Target, a response regulatory domain-containing protein from Pseudomonadota: MDKEQPTVVVIDDDLATRESLSRLLRSVGFKVQLWRSVDEFLASGRPNGPACLVLDVRLPGRSGLDYQRELTAAETRIPVIFITGHADIQMSVQAMKGGAIKFLTKPFRDEDLLDAVQLALAQDRAWRGGL

Starting binder, a nanobody of 113 residues: QVQLQESGGGLVQPGGSLRLSCAASGTSFSIYGLGWYRQAPGKERELVASINIDGDPYYAESVEGRFTISRDNVKNTLYLQMNSLKPEDTAMYYCRDFMRNSWGQGTQVTVSS

Structure prediction before any mutation:
């Protein structure tokens, strides 16, 4: 059943970005979890039900791309959308080769993020419903 | 399946007002978000406003202070009150149910002298 309210997990160390994304995402009906780091998210575990992860490529300590590889190695299945304040063709290639749903450069259009989230949630539902 | 139908568009002079409606039918009303998008000729479709079941709205910067989104959960109807209309608001306006990723067919708003 796909009527369970989806959760969007946002990991970004910038308060303004977390708050802005939360306002948009909540307004379209998603539950939102906000974290400053991937370690905080991993300690909590992925949310129940359909979910996706919006992850800043640049986090204190280690990059979001490093964590994407760690999520894969830990077999944590959650679709990932990367965001970054810096355009970098090599980073976008690495992210997409690693299986990311989308790579977005700040500032991005609201509809670009919402479209990426919908695609990611559809992928997560397919993974979870395939049993 | 939810079915969405927009109405209320038309031709209006700059500074005028219009009220758009979107009726939802078919299935039970969603507990998720609803929104209005617009698409002007030659431009990509953009989010104008959205509102969740609790009435928490979000507005694009270009319309904040001029447009008001609201929903009537009993009538399964979404509204967009558009005041102080400008020529750049000219577009086809669509409603969207985010949970179902469903779109209406659109209603044209034209703001010109």
């Amino acid at each position: 059943m796909d009527k369970e309210q989806p959760t969007v997990v946002v990991i970004d160390d910038d308060l303004a970005t977390r708050e802005s994304l939360s306002r948009l995402l909540r307004s379209v009906g998603f539950k939102v979890q906000l974290w400053r780091s991937v370690d905080e998210f991993l300690a909590s575990g992925r949310p129940n039900g359909p979910a996706c992860l919006v992850l800043d490529v640049r986090l204190p300590g280690r990059s979001g791309l490093d964590y994407q590889r760690e999520l894969t190695a830990a077999e944590t299945r959650i679709p990932v959308i990367f965001i970054t304040g810096h355009a970098d063709i090599q980073m976008s290639v690495q992210a997409m080769k690693g299986g990311a749903i989308k790579f977005l450069t700040k500032p991005f259009r609201d509809e670009d993020l919402l479209d990426a989230v919908q695609l990611a949630l559809a992928q997560d539902r397919a993974w979870r419903g395939g049993l | 399946q939810v079915q969405l139908q927009e109405s209320g568009g038309g031709l209006v002079q700059p500074g005028g007002s219009l009220r758009l409606s979107c009726a939802a039918s078919g299935t039970s009303f969603s507990i998720y978000g609803l929104g209005w998008y617009r698409q002007a000729p030659g431009k990509e479709r953009e989010l104008v406003a959205s509102i969740n079941i609790d009435g928490d709205p979000y507005y694009a910067e270009s319309v904040e202070g001029r447009f008001t989104i609201s929903r009537d959960n009993v009538k399964n109807t979404l509204y967009l009150q558009m005041n102080s209309l400008k020529p750049e608001d000219t577009a086809m306006y669509y409603c969207r149910d985010f949970m179902r990723n469903s779109w209406g067919q659109g209603t044209q708003v034209t703001v010109s002298s």

The site spans two helical stretches of the target, one bearing R23, L24, R26, S27 and V28, the other D110, E111, L114 and Q118. Target loop residues Q5, P6, G29, F30 and R109 complete it. The nanobody meets this surface with its three binding loops (CDR1, CDR2 and CDR3) and part of its framework. Numbering is sequential along each chain and follows no antibody scheme.

All structures and outcomes here are computed, and none is measured. Each step alters the best design so far, called the reference, which is initially the starting binder.

The first step makes D56S+Y58L in CDR2, and the predicted outcome is a large loss of binding. In the reference, binder D56 only grazes target S27, whereas binder Y58 rests against target L24 and D110 and hydrogen-bonds to the latter. Leucine cannot form that bond, but the variant has no reliable placement on the target, and the two effects cannot be separated.

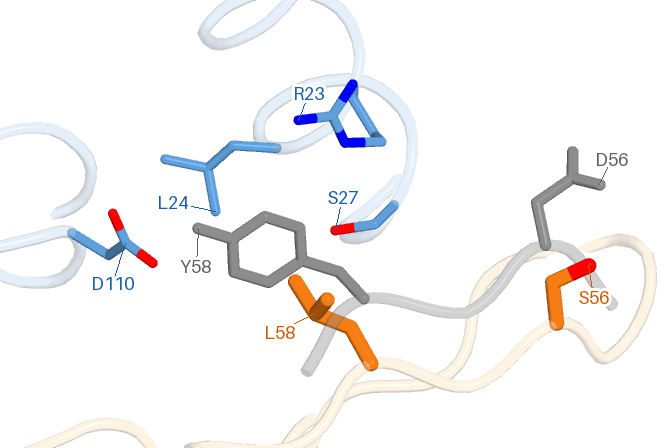
D56S+Y58L beside target R23, L24, S27 and D110, with old side chains gray, new ones orange and target residues blue. In every panel, a dashed line is a polar contact in that particular model; the text goes by what most predictions agree on, which may be fewer bonds.

When Y32H+Y58S is modeled, the complex is destabilized. Binder Y32, in CDR1, lies against target Q5 and G29 and hydrogen-bonds to the backbone of target K3 and Q5. Both replacements are shorter than tyrosine and may fall short of its partners, though their positions are uncertain.

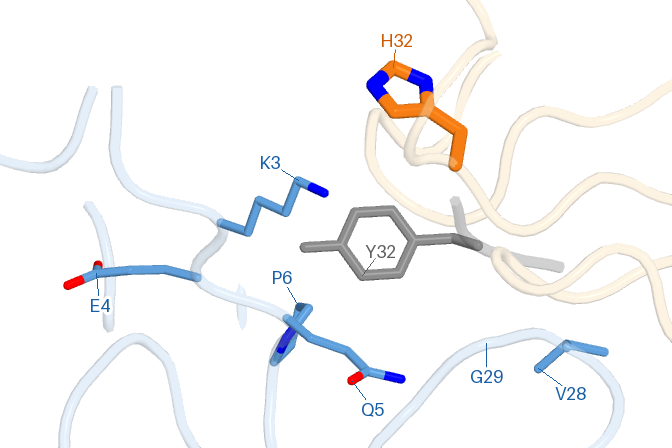
Y32H near target K3, E4, Q5, P6, V28 and G29.

In predicted binding, the D56R+F98Y variant falls far below the reference. Binder F98, in CDR3, sits on the nonpolar target residues V28 and L114, while its backbone hydrogen-bonds to target Q118. A hydroxyl could be costly to bury there, and the charge reversal at binder position 56 could also matter. Without a dependable structure, neither explanation can be preferred.

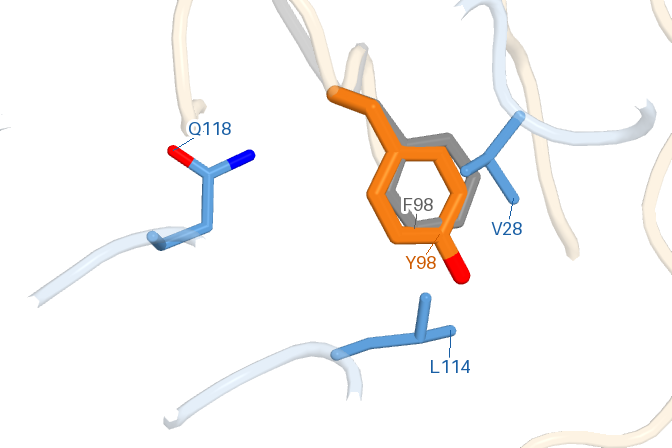
F98Y with target V28, L114 and Q118.

The binder with Y58N should bind far less tightly than the reference. This single change shows that the tyrosine matters in its own right. The variant is not placed with confidence, but asparagine probably lacks both the surface to cover target L24 and the reach to bond with target D110.

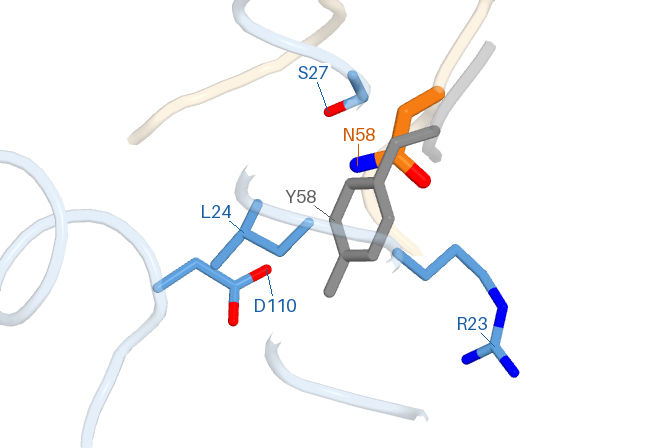
Y58N with target R23, L24, S27 and D110.

The computed outcome of Y32F is a loss of binding. Phenylalanine keeps the ring and removes only the hydroxyl, which suggests that the hydrogen bonds to the target backbone at K3 and Q5 help seat CDR1 in this reference. Whether the ring stays in place is unresolved.

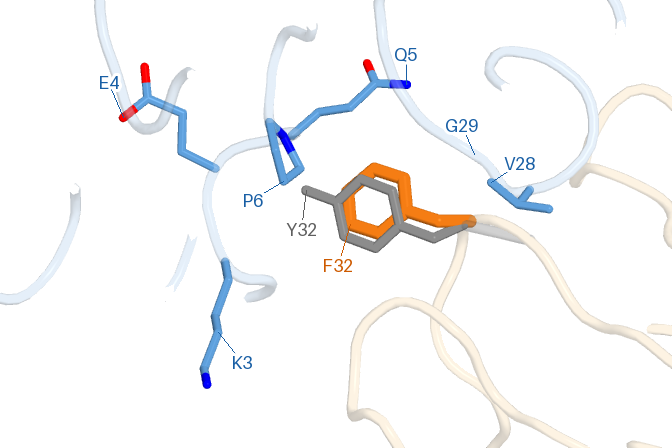
Y32F near target K3, E4, Q5, P6, V28 and G29.

When G33S+N52E is modeled, the complex is strongly destabilized. Binder G33 and N52 form main-chain hydrogen bonds with target V28 and S27, respectively, and the N52 side chain also bonds to the backbone of target R26. So close an approach may leave little room for a side chain at 33 or a longer, charged one at 52. The model offers no trustworthy arrangement to distinguish them.

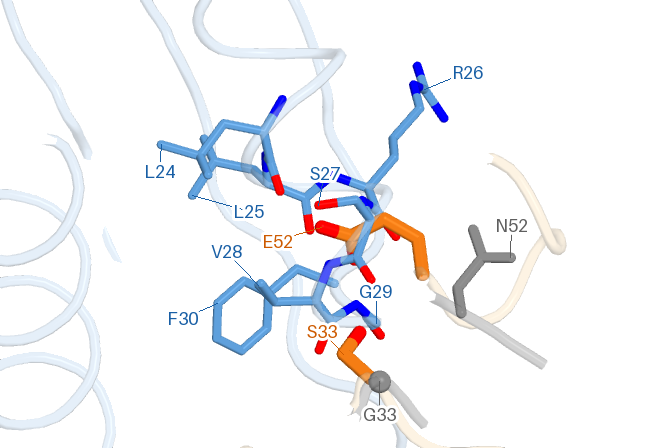
G33S+N52E laid onto the reference pose, with target residues L24 through F30.

The Y58V variant is predicted to underperform the reference by a wide margin, and its docking is uncertain. Valine is nonpolar, as suits target L24, but it is short and offers target D110 no hydrogen bond. Hydrophobic character alone appears insufficient at this position.

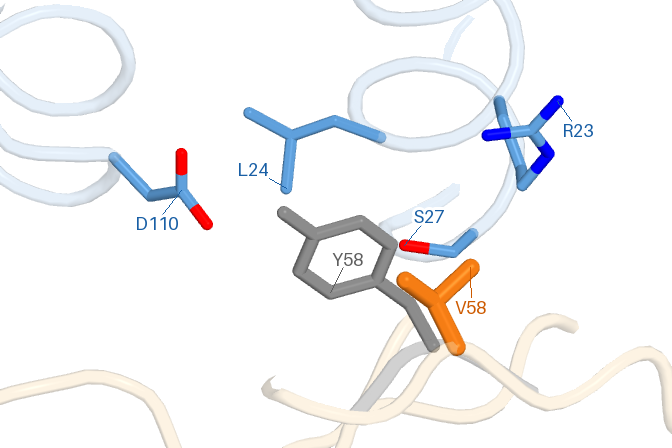
Y58V with target R23, L24, S27 and D110.

The binder with R100F, a change in CDR3, should bind more tightly than the reference. Neither arginine nor phenylalanine has a lasting contact with the target here. Elsewhere, binder N52 gains contact with target R26, and binder E44 no longer sits close to the like charge of target D112, while binder Y32 loses its bond to the backbone of target K3. The benefit may be indirect, through loop shape or the removal of a positive charge. R100F is carried forward in the new reference.

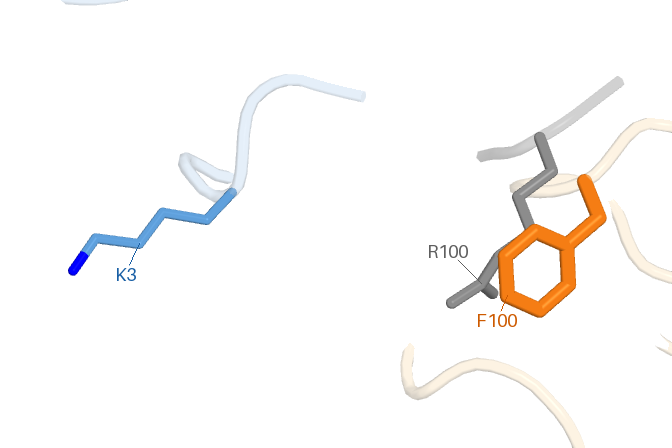
R100F shown with target K3.

The expected outcome of Y58L+M99F is a large loss of binding. In the current reference, binder Y58 contacts target R23 as well as L24 and D110, and binder M99, in CDR3, touches target M1. Two contacting loops change at once and no clear binding mode emerges, so the loss cannot be apportioned.

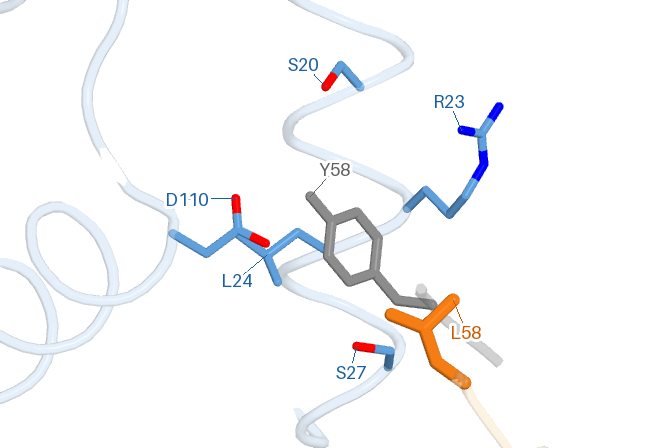
Y58L with target S20, R23, L24, S27 and D110.

When S28T+F100Y is modeled, the complex is stabilized. Neither binder position, 28 in CDR1 or 100 in CDR3, engages the target steadily before or after. However, binder M99 now settles against target P6 and F30, while the main-chain bond between binder G33 and target V28 disappears. Better burial of the methionine plausibly outweighs that bond, although which change brings this about is unknown. Both are carried forward in the reference.

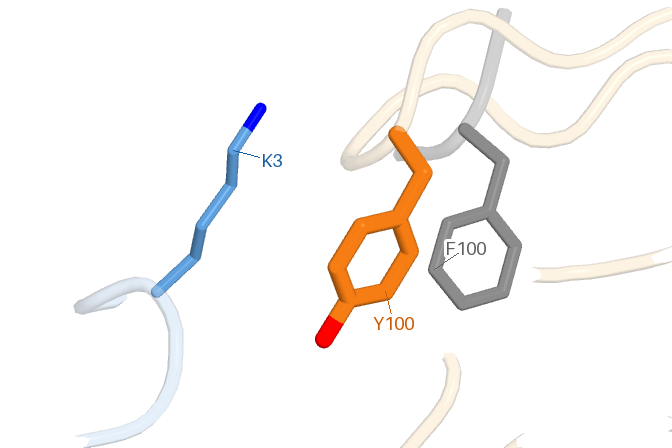
F100Y shown with target K3.

The Y32S+I51S variant's predicted binding is far poorer than that of the reference, with no well-defined complex. Serine removes the binder ring that covers target Q5 and G29. Binder I51 bonds to target S27 backbone to backbone, which serine could also do, so any harm at that position may come from weaker support for CDR2.

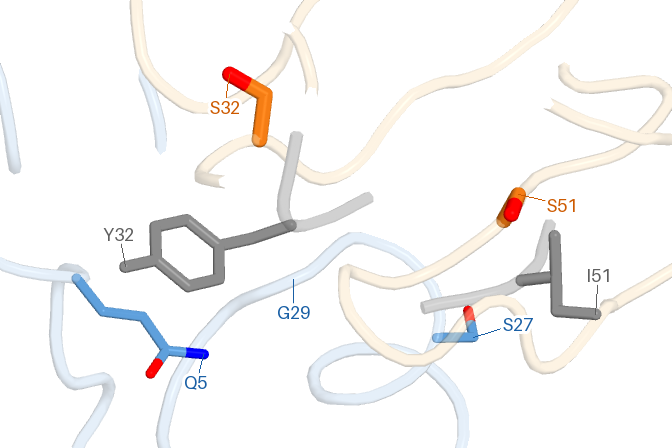
Y32S+I51S with target Q5, S27 and G29.

The binder with M99F+Y100F should bind much more weakly than the reference. The methionine's contacts with target P6, G29 and F30 are lost, and each phenylalanine merely brushes target M1. The bond between binder G33 and target V28 returns, but evidently does not compensate.

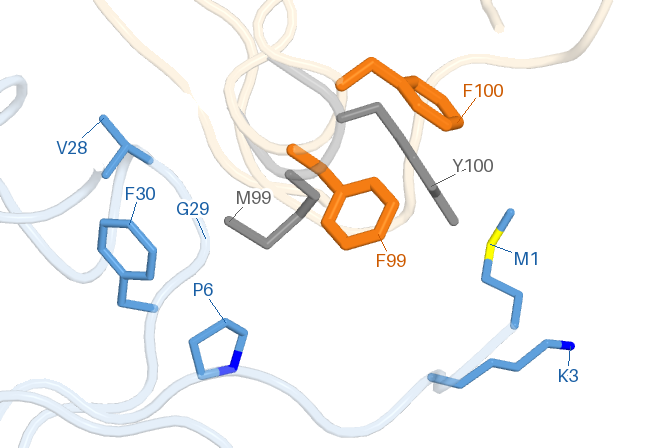
M99F+Y100F with target M1, K3, P6, V28, G29 and F30.

The computed outcome of I53E+Y58L is a large loss of binding. Binder position 53, previously without a steady partner, gains a hydrogen bond to target Q5. Binder L58 touches target L24 and S27 but gives up the tyrosine's contacts with R23 and D110. Other binder residues shift too: S50 gains a bond to the backbone of target S27 as I51 loses one, and M99 trades target F30 for K3. The new contacts seem a poor exchange for the old.

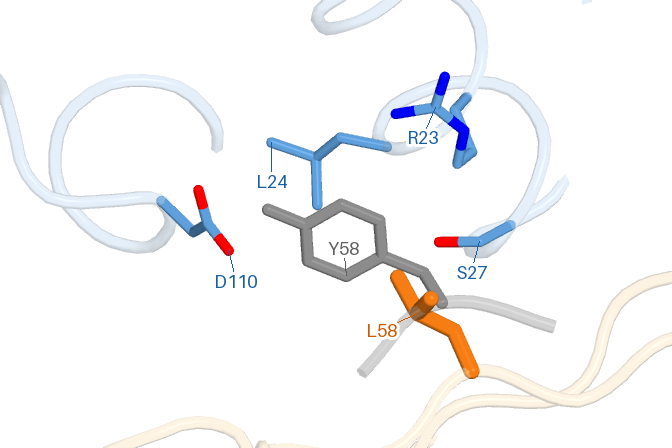
Y58L, from I53E+Y58L, with target R23, L24, S27 and D110.

When D54N+Y58L is modeled, the complex is severely destabilized and its geometry becomes uncertain. Binder D54 has no persistent target contact, so the missing ring and hydroxyl at 58 are the likelier cause. That inference agrees with the single changes Y58N and Y58V, although D54N is not tested alone.

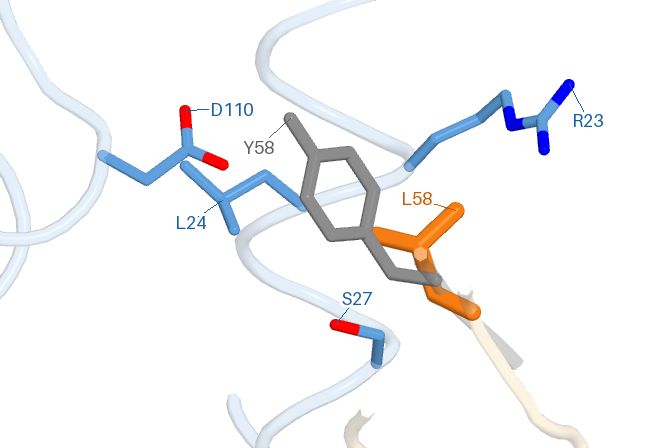
Y58L, from D54N+Y58L, with target R23, L24, S27 and D110.

The N52E variant is predicted to fall well short of the reference, a large loss that needs no accompanying change at G33. Binder N52 fits against target R26 and S27 and bonds to the backbone of both. Glutamate's position cannot be established, but its side chain cannot donate a hydrogen bond as the amide does, and its negative charge probably suits the carbonyls at this helix end poorly.

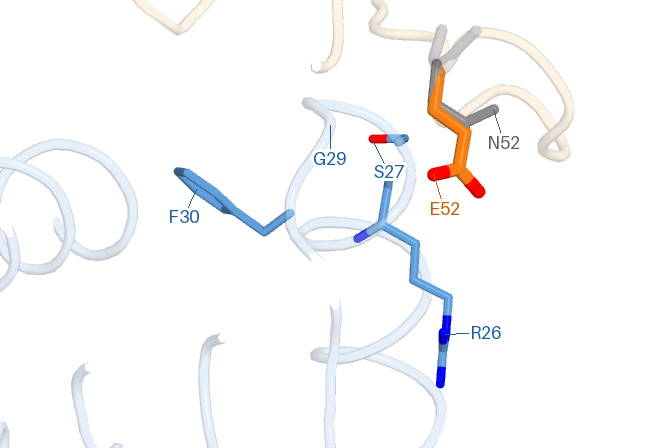
N52E laid onto the reference pose, with target R26, S27, G29 and F30.

The binder with M99F alone should bind far less tightly than the reference. Phenylalanine holds no steady contact where methionine lies across target P6, G29 and F30, and the restored bond from binder G33 to target V28 again fails to make up the difference. A flexible, unbranched side chain apparently fits this patch where a rigid ring does not.

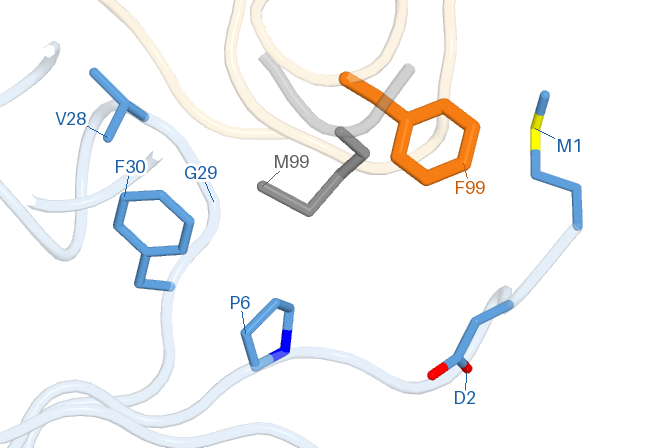
M99F with target M1, D2, P6, V28, G29 and F30.

The best design overall carries S28T+R100Y relative to the start. Its predicted binding is far better than the starting binder's, and its interface is modeled with moderate confidence.

Final binder: QVQLQESGGGLVQPGGSLRLSCAASGTTFSIYGLGWYRQAPGKERELVASINIDGDPYYAESVEGRFTISRDNVKNTLYLQMNSLKPEDTAMYYCRDFMYNSWGQGTQVTVSS

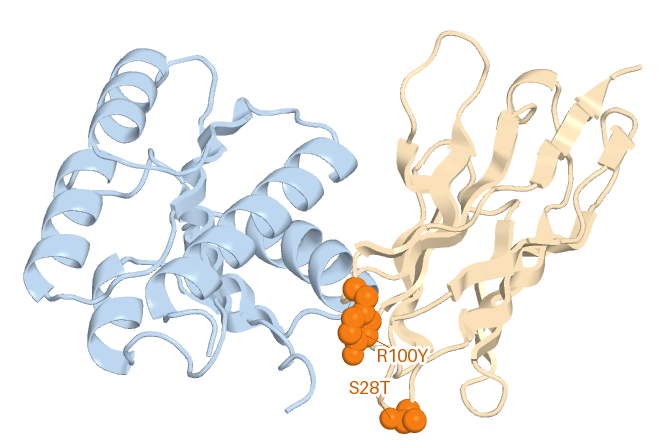
The whole final complex, with the target pale blue, the binder pale orange and the side chains of binder T28 and Y100 as orange spheres.

For this target, the predictions favor a binder whose CDR2 closely follows the helix end at target R26 and S27, with hydrogen bonds from binder S50, the I51 backbone and a small, neutral amide at 52. They favor tyrosine at binder position 58, covering target R23 and L24 while bonding to D110, and tyrosine at 32 against target Q5 and G29. In CDR3 they favor methionine at 99 on target P6, G29 and F30. Binder F98 on target V28 and the salt bridge from framework E44 to target R109 persist, though neither is tested alone.

The changes to avoid are smaller side chains at binder position 58, loss of the tyrosine at 32, glutamate at 52 and phenylalanine at 99. The predicted gains come from positions without steady target contact: an aromatic residue in place of arginine at 100, best as tyrosine together with threonine at 28, with the contacting side chains left as they are.